# Mutations at the interface between a nanobody and ParE

A phenylalanine in a surface loop was the only aromatic residue at this binding site on the plasmid stabilization system protein ParE from Alphaproteobacteria. Beside it lay a helix bearing aspartates and a strand of aliphatic residues flanked by arginines. The binder was a nanobody, numbered sequentially here and not by an antibody scheme. All structures and effects came from computational assessment of the interface, and none was measured experimentally.

Target sequence: MLPVRLSPRTLADRDRLFAFLVEMSPQVADRAMAVLQDALGDIGKFPRLGRPGPPGYRRLVVRFGQGGYEVRYRIVPDAVLVTRIFHTREDR

Starting nanobody: QVQLVESGGGLVQPGGSLRLSCAASGSISSFIAIGWYRQAPGEQRESVASMIRRYEDNYADSVKGRFTISRDNAKNTVALQMNSLKPEDTAVYYCHAEATVGGRPVEYWGQGTQVTVSS

This is the structural model for those sequences.
């Protein structure tokens, strides 16, 4: 089990996603944050749970509603470092 | 103690199909992940496909579009349908599961089943 650390960009990603959702529904926003928190816990317990994506990174797609969130992370010797969170419908 | 038992391996021609099955002694719905790894001689064991509770299924890029993972909760099995088989798919295929036991992550492995794709 590894500690999970969020990069500054990831914290901003989470805040942006929350702000977007809360404008539509505070209840939806709360559920989305709970789903993301659960996913962060799971990659701490099982760092290889996500599939390899770009070189050096892994990604786990968390289902939510009709879409989901992609959690991008790296496994380093003493932690799981989350580097980005995207909504699956974001223009990337 | 969870046991995983693979079946369905064999010899097949290129372009052919095989269906692997993994029977679990514990409920497959209790695993965080269950799926398939493979290892060819002289190679490292690699993930092929996995079903992950509450997340999208994973596939290795080399098998995407050709292999499909599925489960049968009534039979407590996970299957790997392998279509359009190629010689590079030749390997021992292992069922693999991840779970939490007493708050700790645990992995389980099957004994492996041989898949050989050759003329």
């Amino acid at each position: 089990m590894l500690p999970v650390r969020l990069s500054p960009r990831t914290l901003a990603d989470r805040d942006r996603l929350f702000a977007f959702l809360v404008e539509m529904s505070p209840q939806v926003a709360d559920r989305a944050m709970a789903v993301l928190q659960d996913a962060l816990g799971d990659i701490g317990k099982f760092p290889r749970l996500g599939r390899p994506g770009p070189p050096g990174y892994r990604r786990l797609v968390v289902r939510f509603g009709q879409g989901g969130y992609e959690v991008r992370y790296r496994i380093v010797p003493d932690a799981v470092l989350v580097t980005r969170i995207f909504h699956t419908r974001e223009d990337r | 103690q969870v046991q995983l038992v693979e079946s369905g391996g064999g010899l097949v021609q290129p372009g052919g199909s095989l269906r692997l099955s993994c029977a679990a002694s514990g409920s497959i719905s209790s695993f965080i992940a269950i799926g398939w790894y493979r290892q060819a001689p002289g190679e490292q064991r690699e993930s092929v496909a996995s079903m992950i509770r509450r997340y999208e299924d994973n596939y290795a890029d080399s098998v995407k579009g050709r292999f499909t993972i599925s489960r049968d909760n009534a039979k407590n099995t996970v299957a790997l349908q392998m279509n359009s088989l190629k010689p590079e798919d030749t390997a021992v295929y292992y069922c693999h599961a991840e779970a939490t036991v007493g708050g700790r992550p645990v992995e389980y492995w099957g004994q492996g089943t041989q898949v050989t794709v050759s003329s």

In the starting model, nanobody residues I32 (CDR1), E98 and P105 (both CDR3) rested on that phenylalanine, target F46, while CDR2 met the helix and strand. Each step mutated the nanobody and was compared with the current lead, initially this design.

## R54Y+A99M+G103S

With R54Y+A99M+G103S, the modelled interface was essentially unchanged. In CDR2, R54 had formed a salt bridge with target D42, whereas tyrosine only grazed target R63. In CDR3, methionine remained as peripheral to target F46 as alanine, and serine lost a faint contact with target M1. The salt bridge appeared dispensable, but the mutations were not kept.

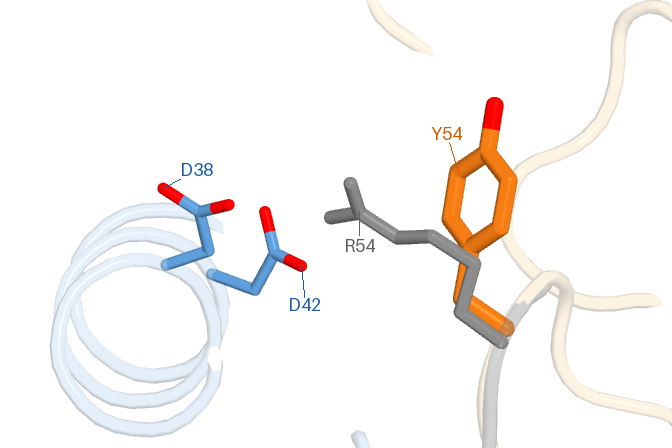
R54Y near target D38 and D42, with the old side chain gray, the new one orange and target residues blue. Only one of the repeated predictions is pictured each time, with dashes for its possible hydrogen bonds; the discussion ignores those that don't recur across predictions.

## R54K+G103F

R54K+G103F scored level with the starting design, which remained the current lead. Lysine preserved the positive charge and the bridge to target D42. Phenylalanine at 103 found no stable partner, so its hydrophobic surface apparently went unused.

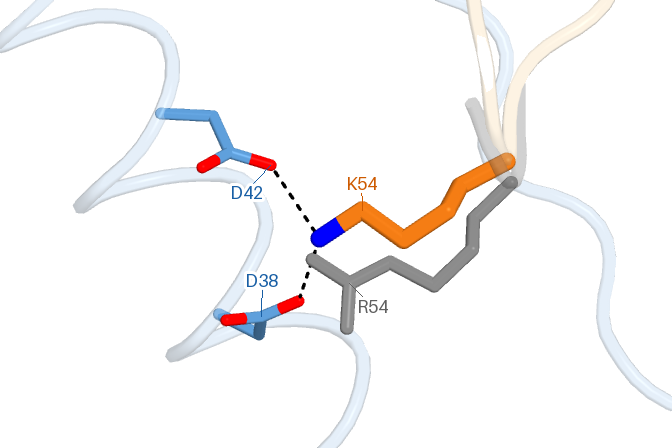
R54K with target D38 and D42.

## I52G

The modelled interface improved greatly with I52G, which became the current lead. This CDR2 isoleucine had packed against target L49, while glycine merely brushed target R63. The surroundings changed too: nanobody R53 took over the bridge to target D42 from R54, I32 packed against D42, and R54 gained a backbone-to-backbone hydrogen bond with target R63. Salt bridges from nanobody D61 to target R51 and from nanobody E107 to target R48 disappeared. Extra room or flexibility may have let CDR2 settle differently along the strand.

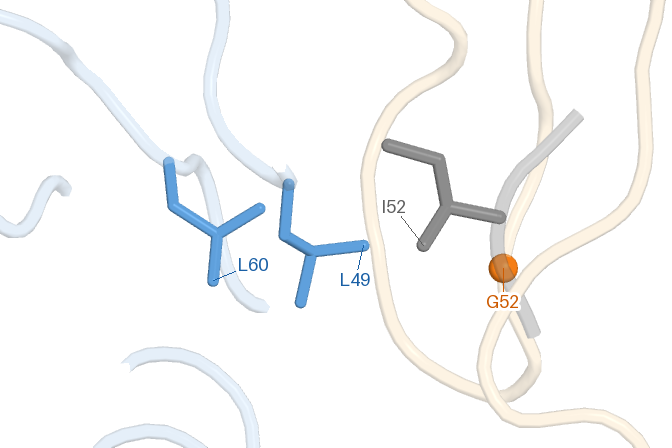
I52G with target L49 and L60.

## I32K+N58F

I32K+N58F was a poorer predicted binder and was discarded. Lysine formed a salt bridge with target D42 and still touched F46, but lost isoleucine's packing on L49, while nanobody R53 lost its own bridge to D42. In CDR2, phenylalanine lay against target R51 and P52 but could not reproduce the hydrogen bond from N58 to the target L49 backbone. Either loss at L49 could have outweighed the gains, which included a restored bridge from nanobody E107 to target R48.

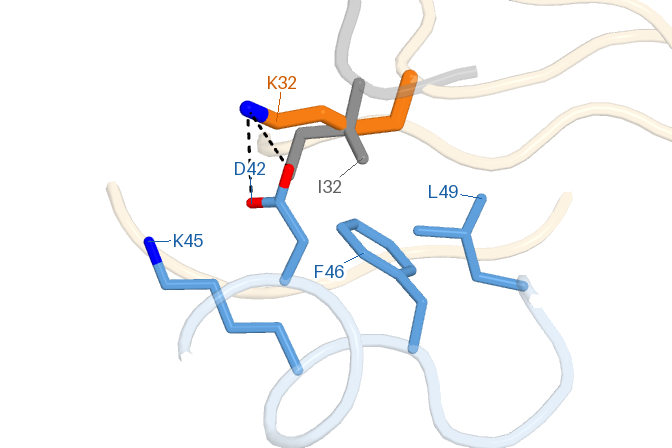
I32K with target D42, K45, F46 and L49.

## R54G+E98A

R54G+E98A scored above the current lead and replaced it. Glycine gave up arginine's packing on target V35 but retained the hydrogen bond to target R63, which required only backbone atoms. Alanine at 98 packed on target F46 as glutamate had. Removing a charge beside the aromatic ring may have helped, as may a more pliable CDR2, but neither mutation was tested alone.

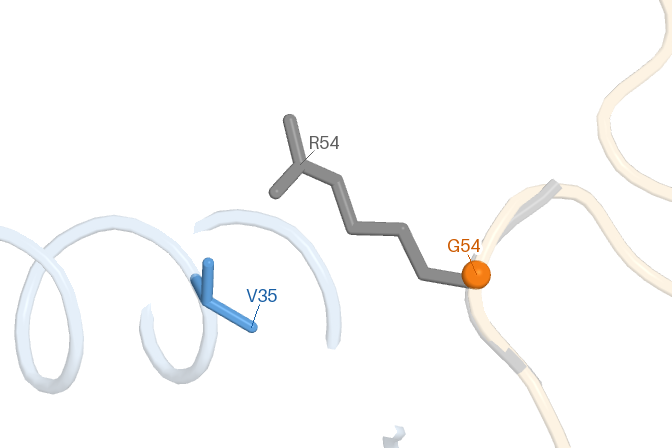
R54G with target V35.

## Y55H

The modelled interface deteriorated with Y55H, so tyrosine was retained. This CDR2 residue had spanned the target's helix and strand, packing on A39, D42, L49, L60 and V62. Histidine kept the hydrogen bonds to target D42 and R63 and the packing on A39 and L60, but lost the rest. The smaller, more polar ring probably filled this largely hydrophobic surface less well.

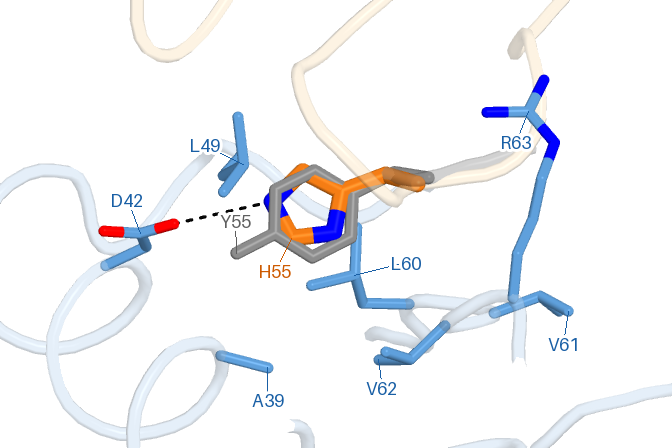
Y55H with target A39, D42, L49, L60, V61, V62 and R63.

## F31L+I32L+G52I

F31L+I32L+G52I was a better predicted binder and became the current lead. Position 31 in CDR1 made no lasting target contact before or after, and L32 covered target D42, F46 and L49 as isoleucine had. The restored I52 packed on target L49 again. Nanobody Y55 exchanged target L49 for V61, and nanobody D61 regained its bridge to target R51, while D57 lost a bridge to target R63 and T100 its packing on target K45.

No single mutation could be credited. However, the return of isoleucine, whose removal had earlier helped so much, suggested that the preference at 52 depended on its neighbours.

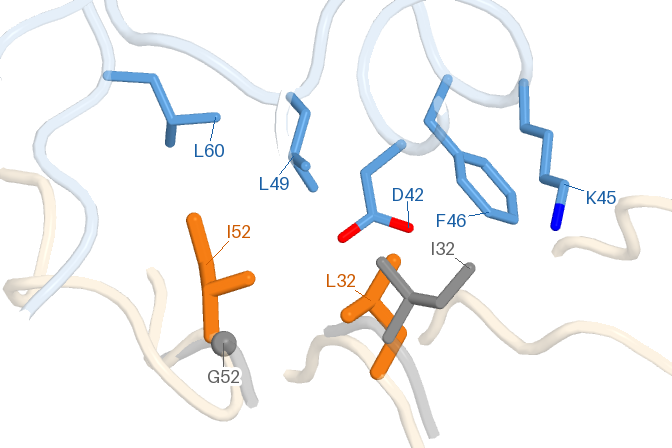
I32L and G52I with target D42, K45, F46, L49 and L60.

## Y55Q+N58D

Y55Q+N58D scored far below the current lead and was dropped. Glutamine retained packing on target L60 and V61 and the backbone hydrogen bond to R63, but lost tyrosine's contacts with A39, D42 and V62. Aspartate gained a salt bridge with target R51 while losing asparagine's bond to the L49 backbone, plausibly because a carboxylate cannot donate a hydrogen bond. Nanobody E56 also lost its backbone pairing and packing with target V61, suggesting a wider loosening of CDR2.

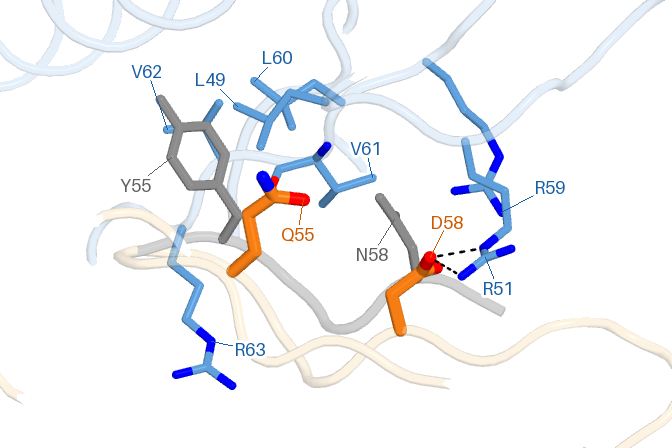
Y55Q and N58D with target L49, R51, R59, L60, V61, V62 and R63.

## G54D+D57G+T100Q

The modelled interface deteriorated sharply with G54D+D57G+T100Q, which was not kept. Previously, G54 had paired with the backbone of target R63, D57 in CDR2 had grazed that arginine, and T100 in CDR3 had grazed target K45 and F46. The variant could not be placed reliably on the target, leaving no new contacts to explain the result.

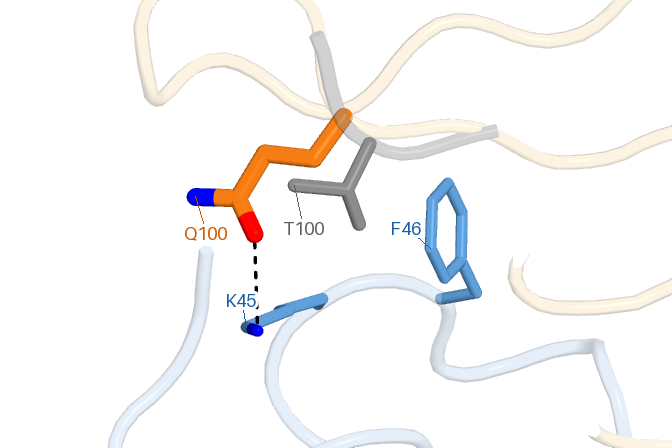
T100Q with target K45 and F46.

## E56S+A99L

E56S+A99L scored below the current lead and was set aside. Serine preserved glutamate's backbone pairing and packing with target V61, and leucine, like alanine, hardly reached target F46. Nanobody D57 even gained a bridge to target R63, and T100 packed on F46. The contacts did not account for the decline, although losing an acid near the strand's arginines might have contributed.

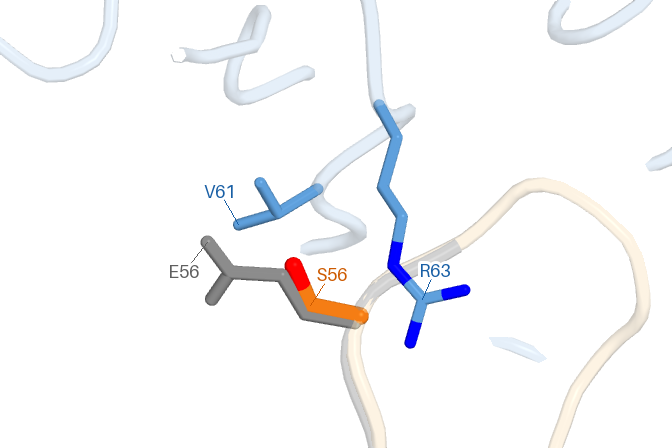
E56S with target V61 and R63.

## G54L+D57F+V106I

G54L+D57F+V106I was a much poorer predicted binder and was rejected. It put bulky hydrophobic groups at CDR2 positions that had bonded to or brushed target R63, and enlarged a CDR3 valine at the fringe of target F46. No dependable binding arrangement emerged. As with G54D+D57G+T100Q, both G54 and D57 had been replaced, which cast suspicion on that segment without identifying a cause.

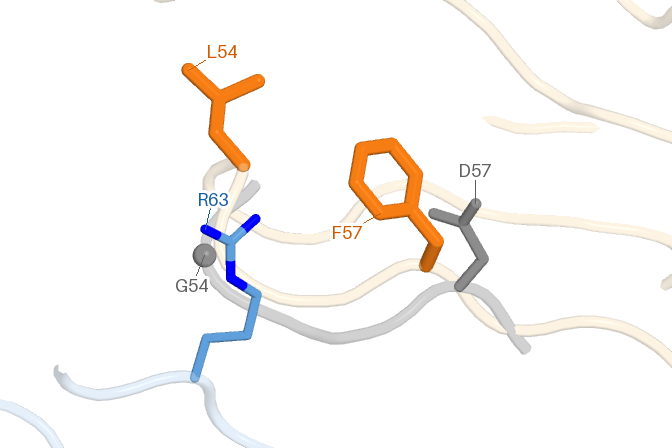
G54L and D57F with target R63.

## E107G

E107G alone caused the modelled interface to deteriorate severely, so glutamate stayed. This CDR3 residue had packed on target F46, and without its side chain the position of the nanobody became uncertain. Its early salt bridge to target R48 was already absent from the current lead, so lost packing or a less ordered CDR3 seemed likelier explanations.

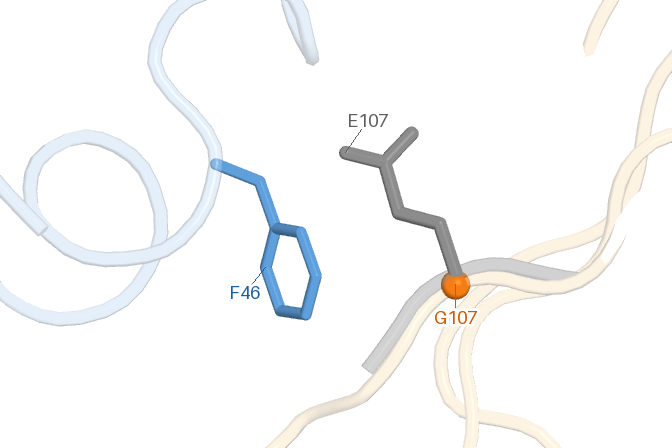
E107G and target F46, with the variant superimposed on the earlier design's pose.

## N58Q

N58Q scored about the same as the current lead and was not adopted. Glutamine kept the hydrogen bond to the target L49 backbone and the packing on R51, adding a bond to the R51 backbone and packing on G50. These additions brought no evident gain, but the position tolerated a longer amide.

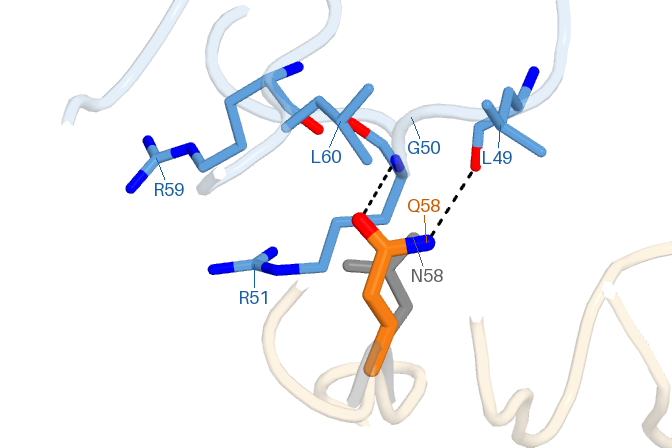
N58Q with target L49, G50, R51, R59 and L60.

## I52V+E56S+D57V

I52V+E56S+D57V scored far below the current lead and went no further. V52 still packed on target L49, S56 kept its interactions with target V61, and V57 lost only a marginal contact with target R63. Such small differences did not explain so large a decline. Removing both acids may have weakened attraction to the arginine-rich strand or altered the shape of CDR2.

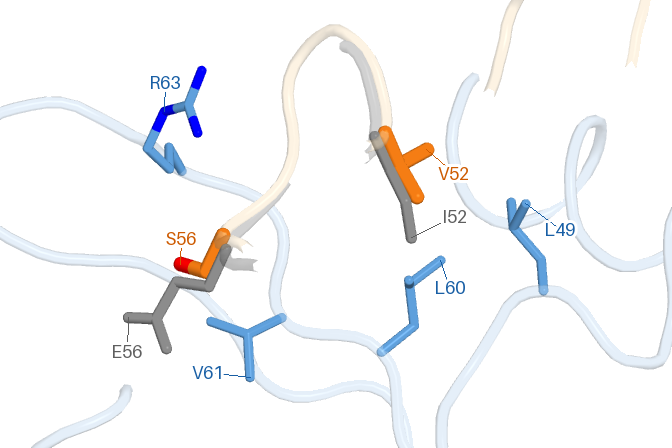
E56S and I52V with target L49, L60, V61 and R63.

## G54D+A99T+G103L

The modelled interface deteriorated markedly with G54D+A99T+G103L, and the current lead stood. D54 lost glycine's backbone bond to target R63. T99 stayed peripheral to target F46, and L103 brushed target M1 but no longer K45. Elsewhere in the nanobody, Y55 lost its packing on target V61 and N58 its bond to target L49, although R53 gained a bridge to target D42 and E56 packed on target R63. Aspartate may have displaced CDR2, perhaps through repulsion by the acidic helix, but its effect was not isolated.

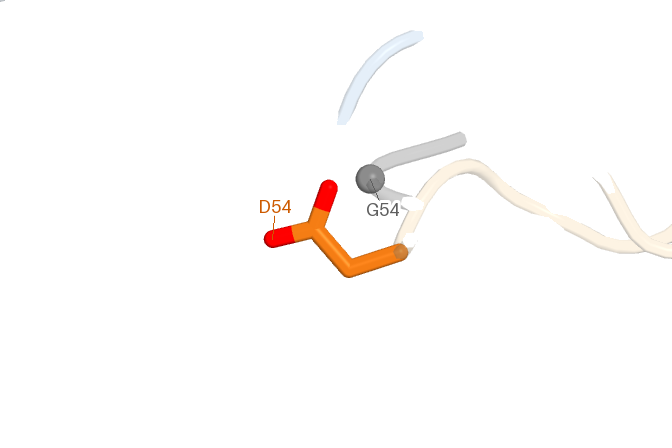
G54D, with no target residue close enough to be drawn.

## G103S+V106L

G103S+V106L left the modelled interface much as it was and was not carried forward. Serine skimmed target M1 and K45 as glycine had, and leucine remained at the edge of target F46. Nanobody T100 gained packing on F46 without apparent benefit.

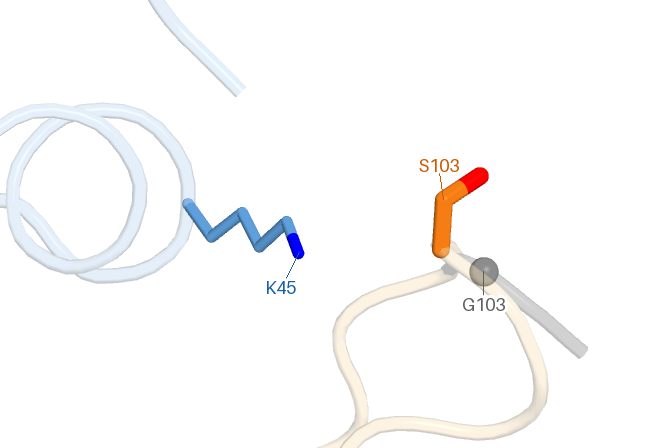
G103S with target K45.

## The resulting design and the preferences of ParE

The best design arose from the F31L+I32L+G52I step. With position 52 restored, it differed from the start by F31L+I32L+R54G+E98A. It scored far above the starting nanobody, and its interface was predicted with confidence.

Final nanobody: QVQLVESGGGLVQPGGSLRLSCAASGSISSLLAIGWYRQAPGEQRESVASMIRGYEDNYADSVKGRFTISRDNAKNTVALQMNSLKPEDTAVYYCHAAATVGGRPVEYWGQGTQVTVSS

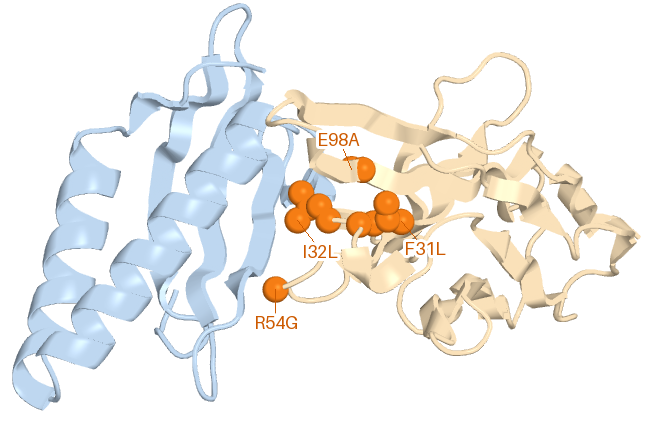
The final complex, with the target pale blue, the nanobody pale orange and side chains differing from the start as orange spheres.

The predictions favored a large aromatic side chain at nanobody position 55, where tyrosine covered target A39, L60, V61 and V62 and hydrogen-bonded to D42. Around it, they favored backbone pairing from G54 to target R63 and from E56 to target V61, and an amide at 58 able to bond to the target L49 backbone. Nanobody D61 complemented target R51, although framework K64 remained near the like charges of target R51 and R59.

At target F46 and L49, the favored arrangement was mostly nonpolar packing, supplied by nanobody L32, I52, A98 and P105, together with the side chain of E107. Position 52 appeared context-dependent, and substitutions at 103 offered no evident gain.

The predictions argued against a smaller polar residue at 55 and glycine at 107. Less certainly, because these came only in combinations, they disfavored lysine at 32, phenylalanine or aspartate at 58, aspartate or leucine at 54, and removal of the acids at 56 and 57. Salt bridges gained at the expense of packing or backbone hydrogen bonds generally accompanied poorer predicted binding.